Mutations in a minibinder modelled against Cys-tRNA(Pro)/Cys-tRNA(Cys) deacylase

The surface covered by the binder, on the bacterial Cys-tRNA(Pro)/Cys-tRNA(Cys) deacylase, was a patch of loops, strands and short helical segments that mixed nonpolar side chains with polar and charged ones. The binder was a helical protein of 65 residues. All structures and outcomes below came from computer prediction, and none was measured in an assay.

Target sequence: MTSTPGLKFLEKQGVAVTLHPYDYDPSADAVGLQAAEALGTDPALTLKTLMVEVDGKPACVVLPSDRQLSMKKVAAAFGGKSAAMMLPAKAEKLTGYRVGGISPFGQKKPVPTVMEESPLAAPKVWINAGARGLLLGIAPGDALRVLGAKAASVLA

Starting binder sequence: MEEYIDRLIERIKRSDDFLDAAENSFELLREEAEARGKDEEEVQQLIQRLFERVMVAYQEYLEKQ

The predicted pose of the binder on its target:
Amino acid sequence: MTSTPGLKFLEKQGVAVTLHPYDYDPSADAVGLQAAEALGTDPALTLKTLMVEVDGKPACVVLPSDRQLSMKKVAAAFGGKSAAMMLPAKAEKLTGYRVGGISPFGQKKPVPTVMEESPLAAPKVWINAGARGLLLGIAPGDALRVLGAKAASVLA
Amino acid sequence: MEEYIDRLIERIKRSDDFLDAAENSFELLREEAEARGKDEEEVQQLIQRLFERVMVAYQEYLEKQ
């Protein structure tokens, strides 16, 4: 079994997950969507993890891989005034993960997290496990609980 | 604006300092979009599109190191 900080974090929390490896292609035009295509999962339930800065403070947003963020809604979800995408090198340094394999779970420096609310009605979502080419399947309620995340509308 | 994003990506790929060029490109894209009359929501959508393209270029850059 591949061991990542995110999987160790979830194991310590006693959360049941399924593991879903796929062939990762770093040159794919839509990096966030390639996992859903490779695994045959619903893109609306196959989530990506984006690091942002809200009023200059780092934060994490989890959202469907086929959608984009509204930075206005992201700022509001964190109680801030403005939000921007975090650049890749800073995201890697902060989270301890490599881009293309960033998980919201087990990040080196935990930050406030919001999950987009639309996929949370489903019984299962897929989220990066903390390695390129590896998703985990998890009940959304378990993800919210262990991350201490709140659900909000953050899609464009 | 897609052609402008293409030019920004090519400029980043040719740069001696990938991360500095990428950071500057987001500001350049905002300025160009605003000059073309895009509102803030449109600007943010374009910035996210550029970000996706930068992520691809960044992974290729790292593999060449």

Each mutant was made from, and compared with, the best design up to that point, called the parent. All mutations were in the binder.

Mutant 1. E23D shortened an acidic side chain in helix 2, and M55Q replaced a nonpolar one in helix 3 with an amide. Neither original residue had assignable contacts, because the starting design could not be placed reliably on the target. The mutant was far more likely to bind, by the model, and became the parent. D23 lay against target L87 and hydrogen-bonded to the backbone of A89, while Q55 rested on target V99 and G100. A short carboxylate and a neutral amide plausibly suited these stretches of exposed backbone, though their contributions could not be separated.

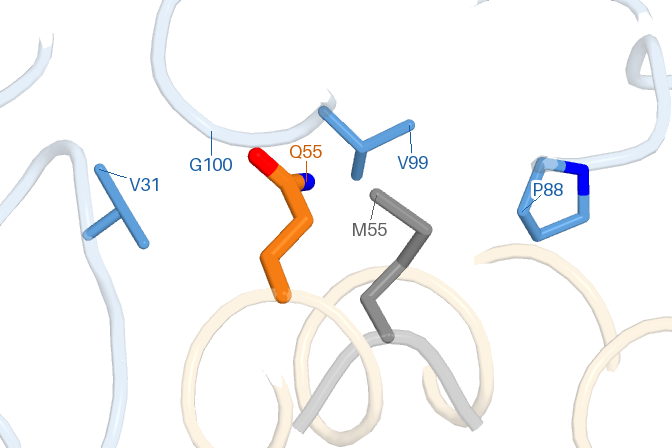
M55Q near target V31, P88, V99 and G100, with the old side chain in gray, the new one in orange and target residues in blue. Throughout, dashed lines are the polar contacts of just the one model drawn; the text follows the consensus of the predictions, so the two can differ.

Mutant 2. Q45G and Q59K removed glutamines from helix 3. Q45 had contacted target Q68 and hydrogen-bonded to the backbone of L69; Q59 had touched target Y24 and hydrogen-bonded to R132. The calculation strongly disfavored the pair, and no dependable binding mode remained. Glycine may have weakened the helix, and lysine would have put a positive charge beside the arginine.

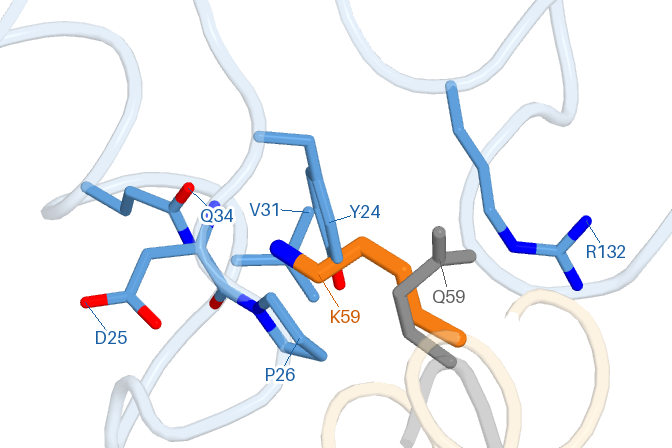
Q59K superimposed on the parent's pose, near target Y24, P26 and R132.

Mutant 3. D23I was combined with Q48H. D23 had bonded to the backbone of target A89, while Q48, in helix 3, had nestled among target Q68, L69, M71 and M85 and hydrogen-bonded to the L69 backbone. This was a much poorer predicted binder, with an uncertain placement. Isoleucine has no side-chain group for hydrogen bonding, and a rigid histidine ring may not have matched the reach of glutamine.

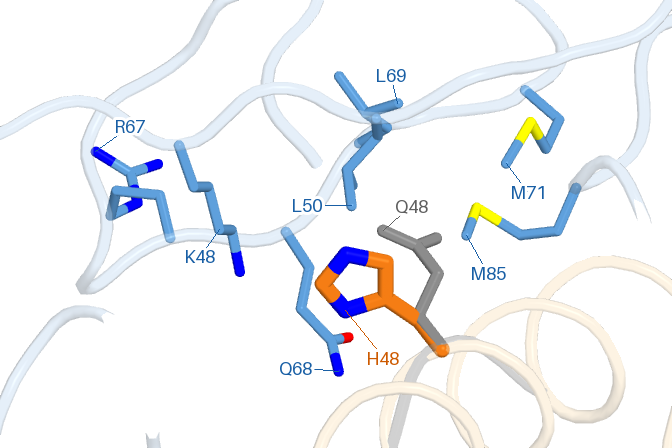
Q48H superimposed on the parent's pose, near target Q68, L69, M71 and M85.

Mutant 4. Q44N and R49K were conservative mutations in helix 3, where Q44 had leaned on target M71 and R49 had only grazed target Q68. Predicted binding was essentially unchanged, and the parent was kept. N44 and K49 made the same contacts as their predecessors, suggesting that neither site depended on the exact length of its side chain.

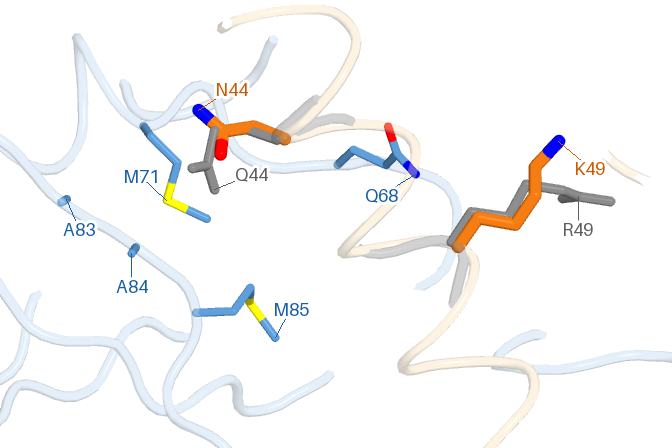
Q44N and R49K near target Q68, M71, A84 and M85.

Mutant 5. D39S altered a loop residue with no lasting target contact, and E52A removed a helix 3 glutamate that had formed a salt bridge with target K48. The calculation rated the mutant about level with the parent, which was retained. Neither new residue engaged the target consistently. The salt bridge apparently contributed little, perhaps because pairing charges barely repays the cost of taking them out of water.

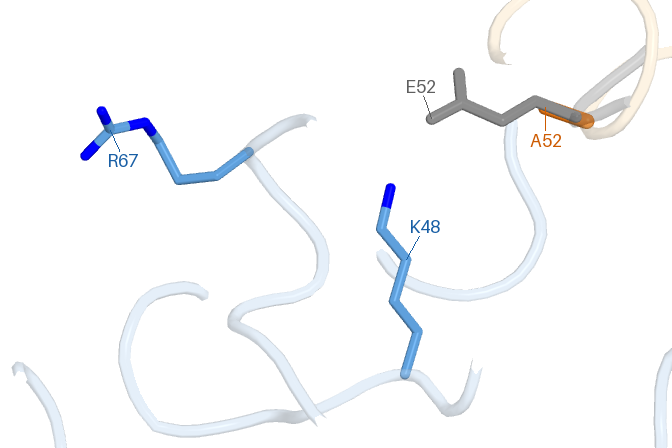
E52A near target K48 and R67.

Mutant 6. L19G removed a helix 2 leucine that had touched target A89. Q48E charged the residue that had bonded to the backbone of target L69. Together they were predicted to destabilize the complex severely, leaving no well-defined arrangement. Glutamate resembles glutamine in shape but lacks its hydrogen-bond donor, and probably fitted badly beside the target's methionines. Glycine could also have cost both contact and helix stability.

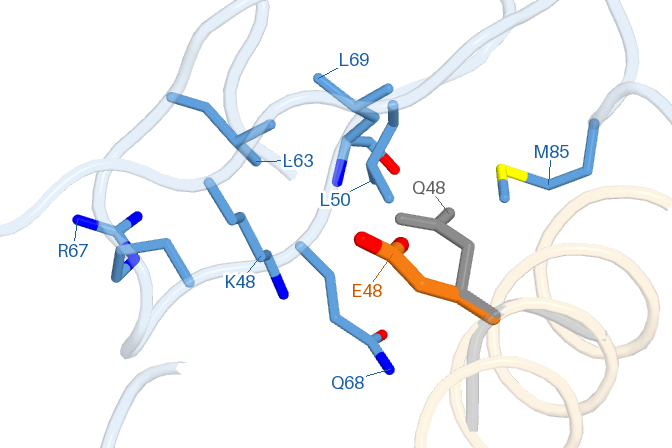
Q48E superimposed on the parent's pose, near target K48, Q68, L69 and M85.

Mutant 7. Q55K and E60A changed helix 3 residues that had rested on target V99 and G100, and on target P26, respectively. By the model, this mutant was far less likely to bind, and it could not be positioned with confidence. Lysine may have carried a charge into a sheltered site not far from target K48, while alanine offered little surface to the proline.

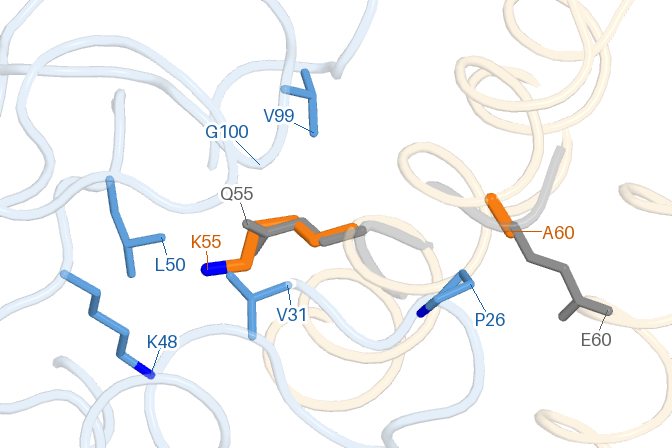
Q55K and E60A superimposed on the parent's pose, near target P26, K48, V99 and G100.

Mutant 8. F51K and V56A both lay in helix 3. F51 had occupied a nonpolar patch formed by target L50, M85, P88 and V99, whereas V56 had only brushed the target between Y24 and V31. Predicted binding fell sharply and the docked arrangement became unreliable. Exchanging an aromatic ring for a charge on that patch was the likelier cause, although V56A was not tested alone.

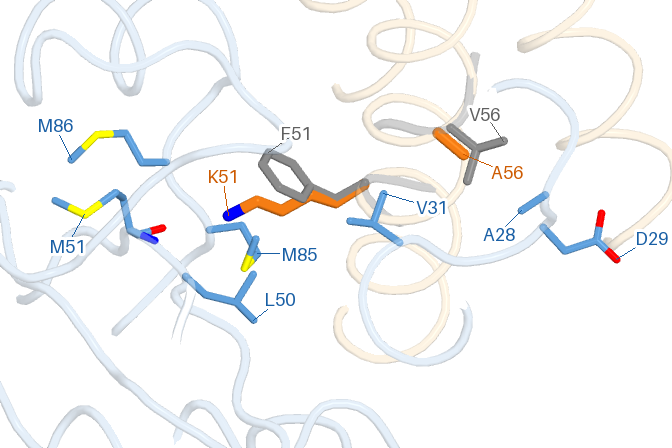
F51K and V56A superimposed on the parent's pose, near target A28, V31, L50 and M85.

Mutant 9. E60D shortened the residue lying against target P26, and L62M replaced a helix 3 leucine that had contacted target R98. The result was a poorer predicted binder. D60 still met P26, but M62 only skimmed target R98 and R132. Looser packing at position 62 may have outweighed a new hydrogen bond between binder Q55 and the backbone of target G100.

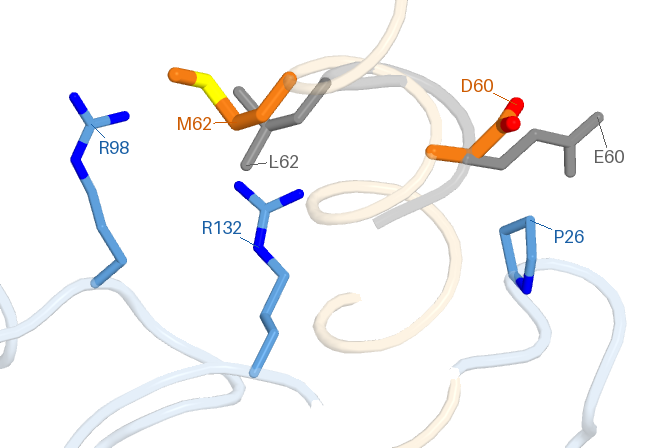
L62M and E60D near target P26, R98 and R132.

Mutant 10. L19K put a charge in place of the leucine beside target A89, and E60F put an aromatic ring in place of the glutamate beside target P26. The pair was heavily disfavored by the calculation. F60 kept the proline contact, but K19 scarcely reached A89. Binder D23 also lost its hydrogen bond to the A89 backbone, and binder F51 its contact with target V99. These losses suggested that helix 2 had loosened, with effects reaching the central patch.

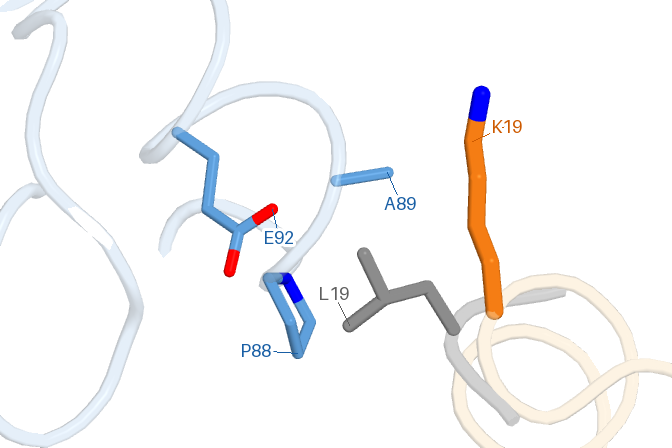
L19K near target P88, A89 and E92.

Mutant 11. Q48E was paired with Q59F. The glutamines had hydrogen-bonded to the backbone of target L69 and to target R132, respectively. The model judged binding much less likely and gave no trustworthy complex. Phenylalanine could not replace the bond to the arginine. Q48E had now appeared in two large setbacks, consistent with a need for a neutral amide, though each time it had a companion.

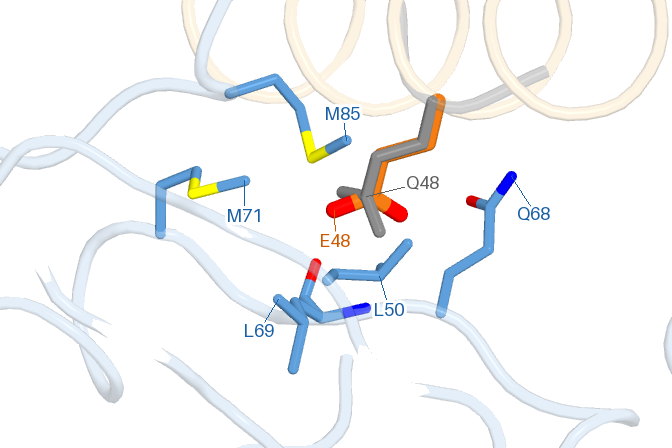
Q48E superimposed on the parent's pose, near target Q68, L69, M71 and M85.

Mutant 12. L19K was combined with E63A, near the end of helix 3. L19 had contacted target A89, and E63 had made only glancing contact with target P26. The mutations were predicted to destabilize the complex greatly, and its geometry became uncertain. Because E63 had been marginal and L19K was shared with mutant 10, loss of the leucine was the more plausible explanation.

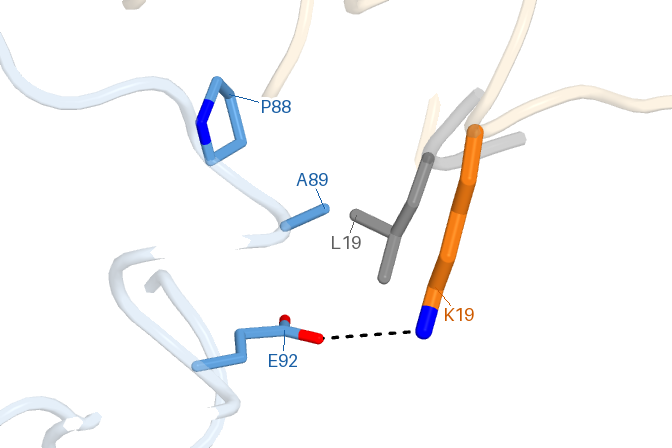
L19K near target P88, A89 and E92.

Mutant 13. D23L and Q45H replaced residues that had hydrogen-bonded to the target backbone at A89 and L69, respectively. This mutant was a far poorer predicted binder and lacked a settled position. As in mutant 3, a nonpolar residue at 23 could cover target L87 but could not bond to A89. Any added cost of the histidine was unresolved.

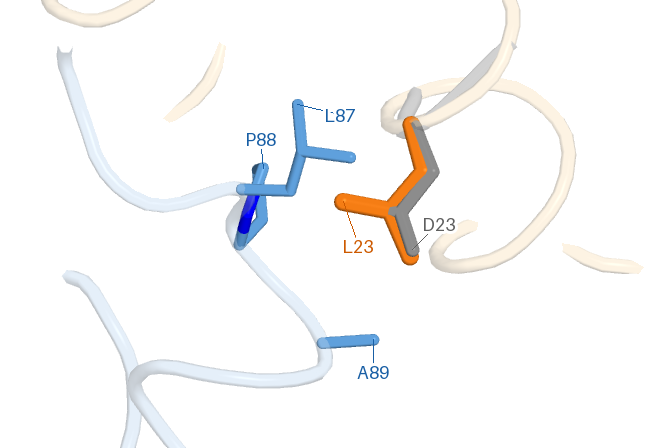
D23L superimposed on the parent's pose, near target L87, P88 and A89.

Mutant 14. Q45M and V54I introduced nonpolar side chains in helix 3. Q45 had engaged target Q68 and the L69 backbone, while V54 had lightly touched target P88. The calculation favored the mutant, which became the parent. M45 gave up the bond to L69, but kept the Q68 contact and a main-chain hydrogen bond to it, and also reached target A156. I54 made no persistent contact. The methionine's wider reach probably helped, although isoleucine could have acted within the binder's own fold.

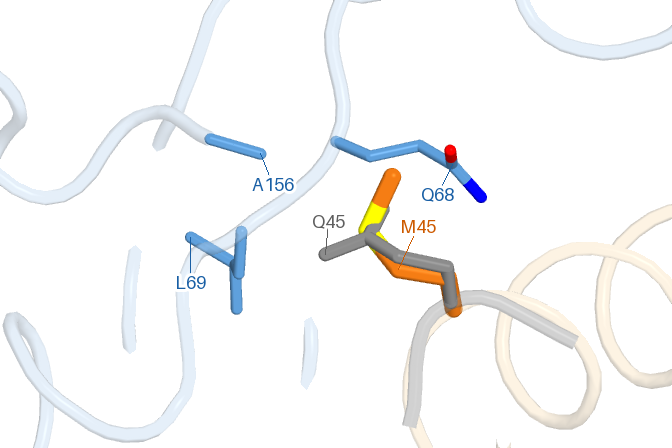
Q45M near target Q68, L69 and A156.

Mutant 15. F26Y added a hydroxyl to the helix 2 ring that had lain on target L87 and P88. V56R enlarged and charged a residue that, in this parent, contacted target P26. Binding became far less likely by the model, with no credible placement. The hydroxyl may have lacked a partner, or the arginine may have crowded the target loop.

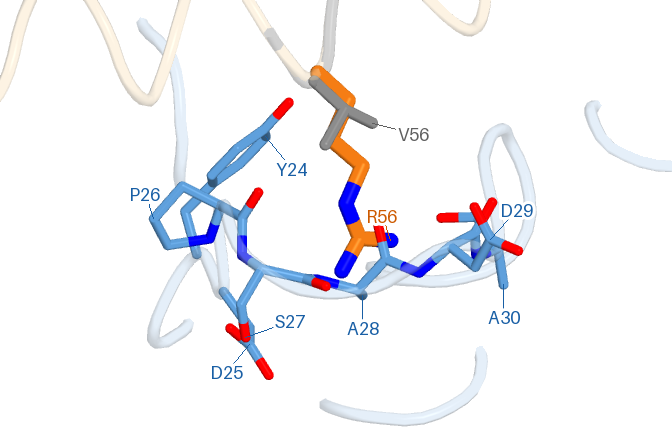
V56R superimposed on the parent's pose, near target Y24, P26, A28 and A30.

Mutant 16. L19H accompanied F26Y in helix 2. L19 had touched target A89 and E92, and F26 had covered target L87 and P88. The calculation strongly disfavored this combination, and the binder's position was left in doubt. Both mutations made a nonpolar face more polar, which probably weakened its packing. Neither was isolated, but both sites had featured in earlier losses.

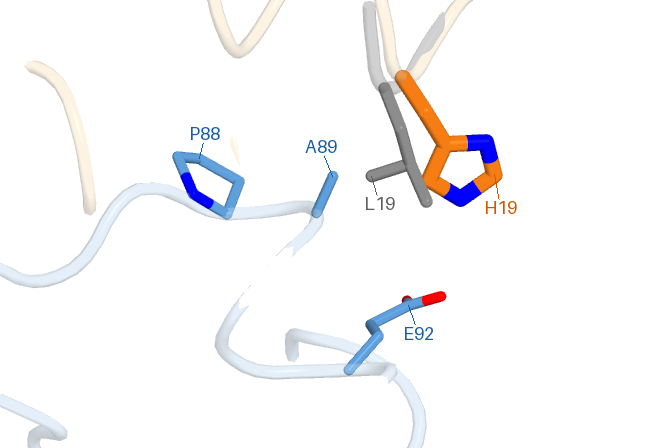
L19H superimposed on the parent's pose, near target P88, A89 and E92.

Mutant 17. F26M exchanged the ring on target L87 and P88 for a flexible chain. E60Y replaced a glutamate that now barely reached target P26. The pair was predicted to stabilize the complex and was carried forward. M26 kept the old contacts, and Y60 lay against P26. In addition, binder V56 met target A28, and binder E63 hydrogen-bonded to target Y24. Aromatic rings often stack well on proline, so Y60 may have drawn helix 3 toward this loop. However, E60F had not rescued mutant 10, and M26 may have shared the credit.

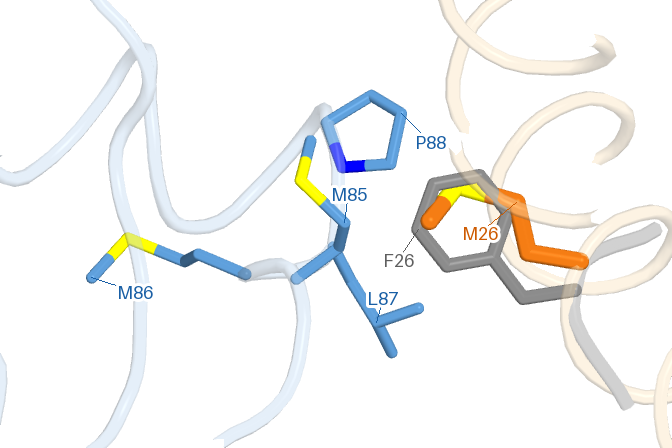
F26M near target M85, L87 and P88.

Mutant 18. Q44L and Y58L placed leucines in helix 3. Q44 had contacted target M71 and A84; Y58 had touched target V99 and hydrogen-bonded to E92. The mutant was a much poorer predicted binder. L44 preserved its contacts, whereas L58 met target V99 and R132 but lost E92. Binder F51 also lost contact with target V99, and binder Q55 with G100. The tyrosine had probably helped to seat the whole helix, although Q44L could not be excluded.

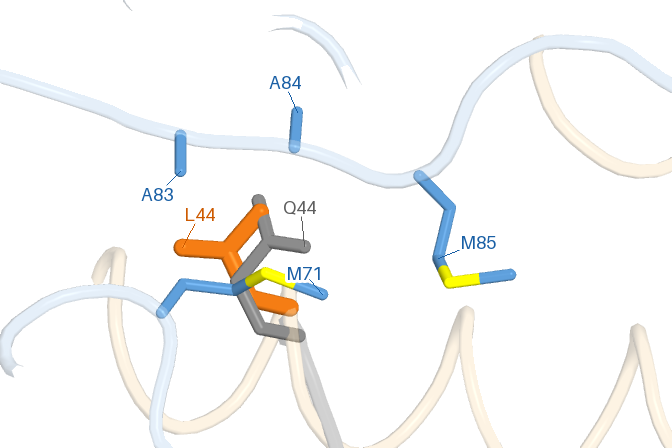
Q44L near target M71, A83, A84 and M85.

Mutant 19. I47F enlarged a helix 3 residue resting on target M85, and R53K altered one that had just grazed target D29. The model found no appreciable change in the likelihood of binding, so the parent stood. F47 still met M85, and K53 had no regular contact. Binder Q44 gained a hydrogen bond to the M85 backbone while binder Q48 lost contact with target M71, changes that may have offset each other.

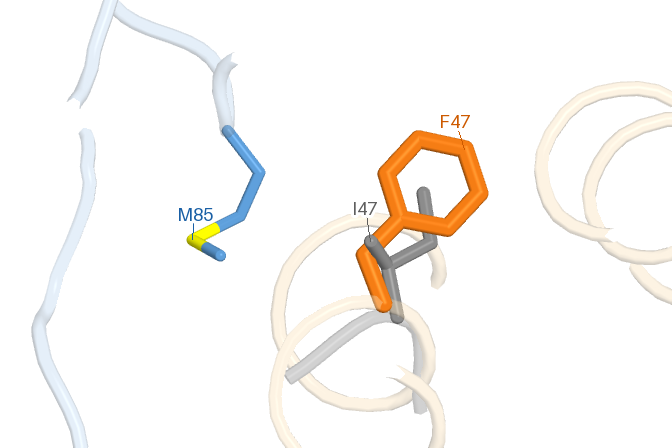
I47F beside target M85.

The best design overall was mutant 17, carrying E23D, F26M, Q45M, V54I, M55Q and E60Y. It was a far better predicted binder than the starting design, and its interface was modelled with confidence.

Final binder sequence: MEEYIDRLIERIKRSDDFLDAADNSMELLREEAEARGKDEEEVQMLIQRLFERIQVAYQYYLEKQ

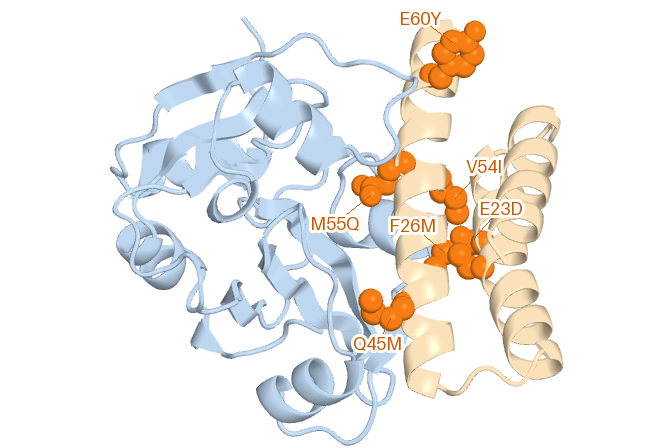
The final complex, with the target in pale blue, the binder in pale orange and side chains that differ from the start as orange spheres.

Because mutations came in pairs, the preferences of single positions remained inferences. The predictions favored a nonpolar center, with binder F51 on target L50, M85, P88 and V99, and isoleucine or phenylalanine at 47 against M85. On helix 2, they favored leucine at 19 beside target A89, and methionine or phenylalanine at 26 over L87 and P88. Toward the edges, the favored design had M45 reaching target Q68 and A156, V56 and Y60 against the loop around target P26, and L62 against target R98 and R132.

Among polar residues, the predictions favored aspartate at 23 and glutamine at 48 for hydrogen bonds to the target backbone at A89 and L69. They also favored a neutral Q55 over target V99 and G100, Y58 bonded to target E92, and Q59 beside target R132. The salt bridge from binder E52 appeared dispensable, and positions 39, 44, 49 and 53 tolerated mild substitutions.

The calculation disfavored mutants with glycine at 19 or 45, lysine at 19, 51, 55 or 59, arginine at 56, histidine at 19, 45 or 48, or glutamate at 48. The same held for tyrosine at 26 and for nonpolar replacements at 23, 58 or 59. Overall, the predictions favored keeping new charges off the nonpolar center and preserving the hydrogen bonds to target L69, A89 and E92.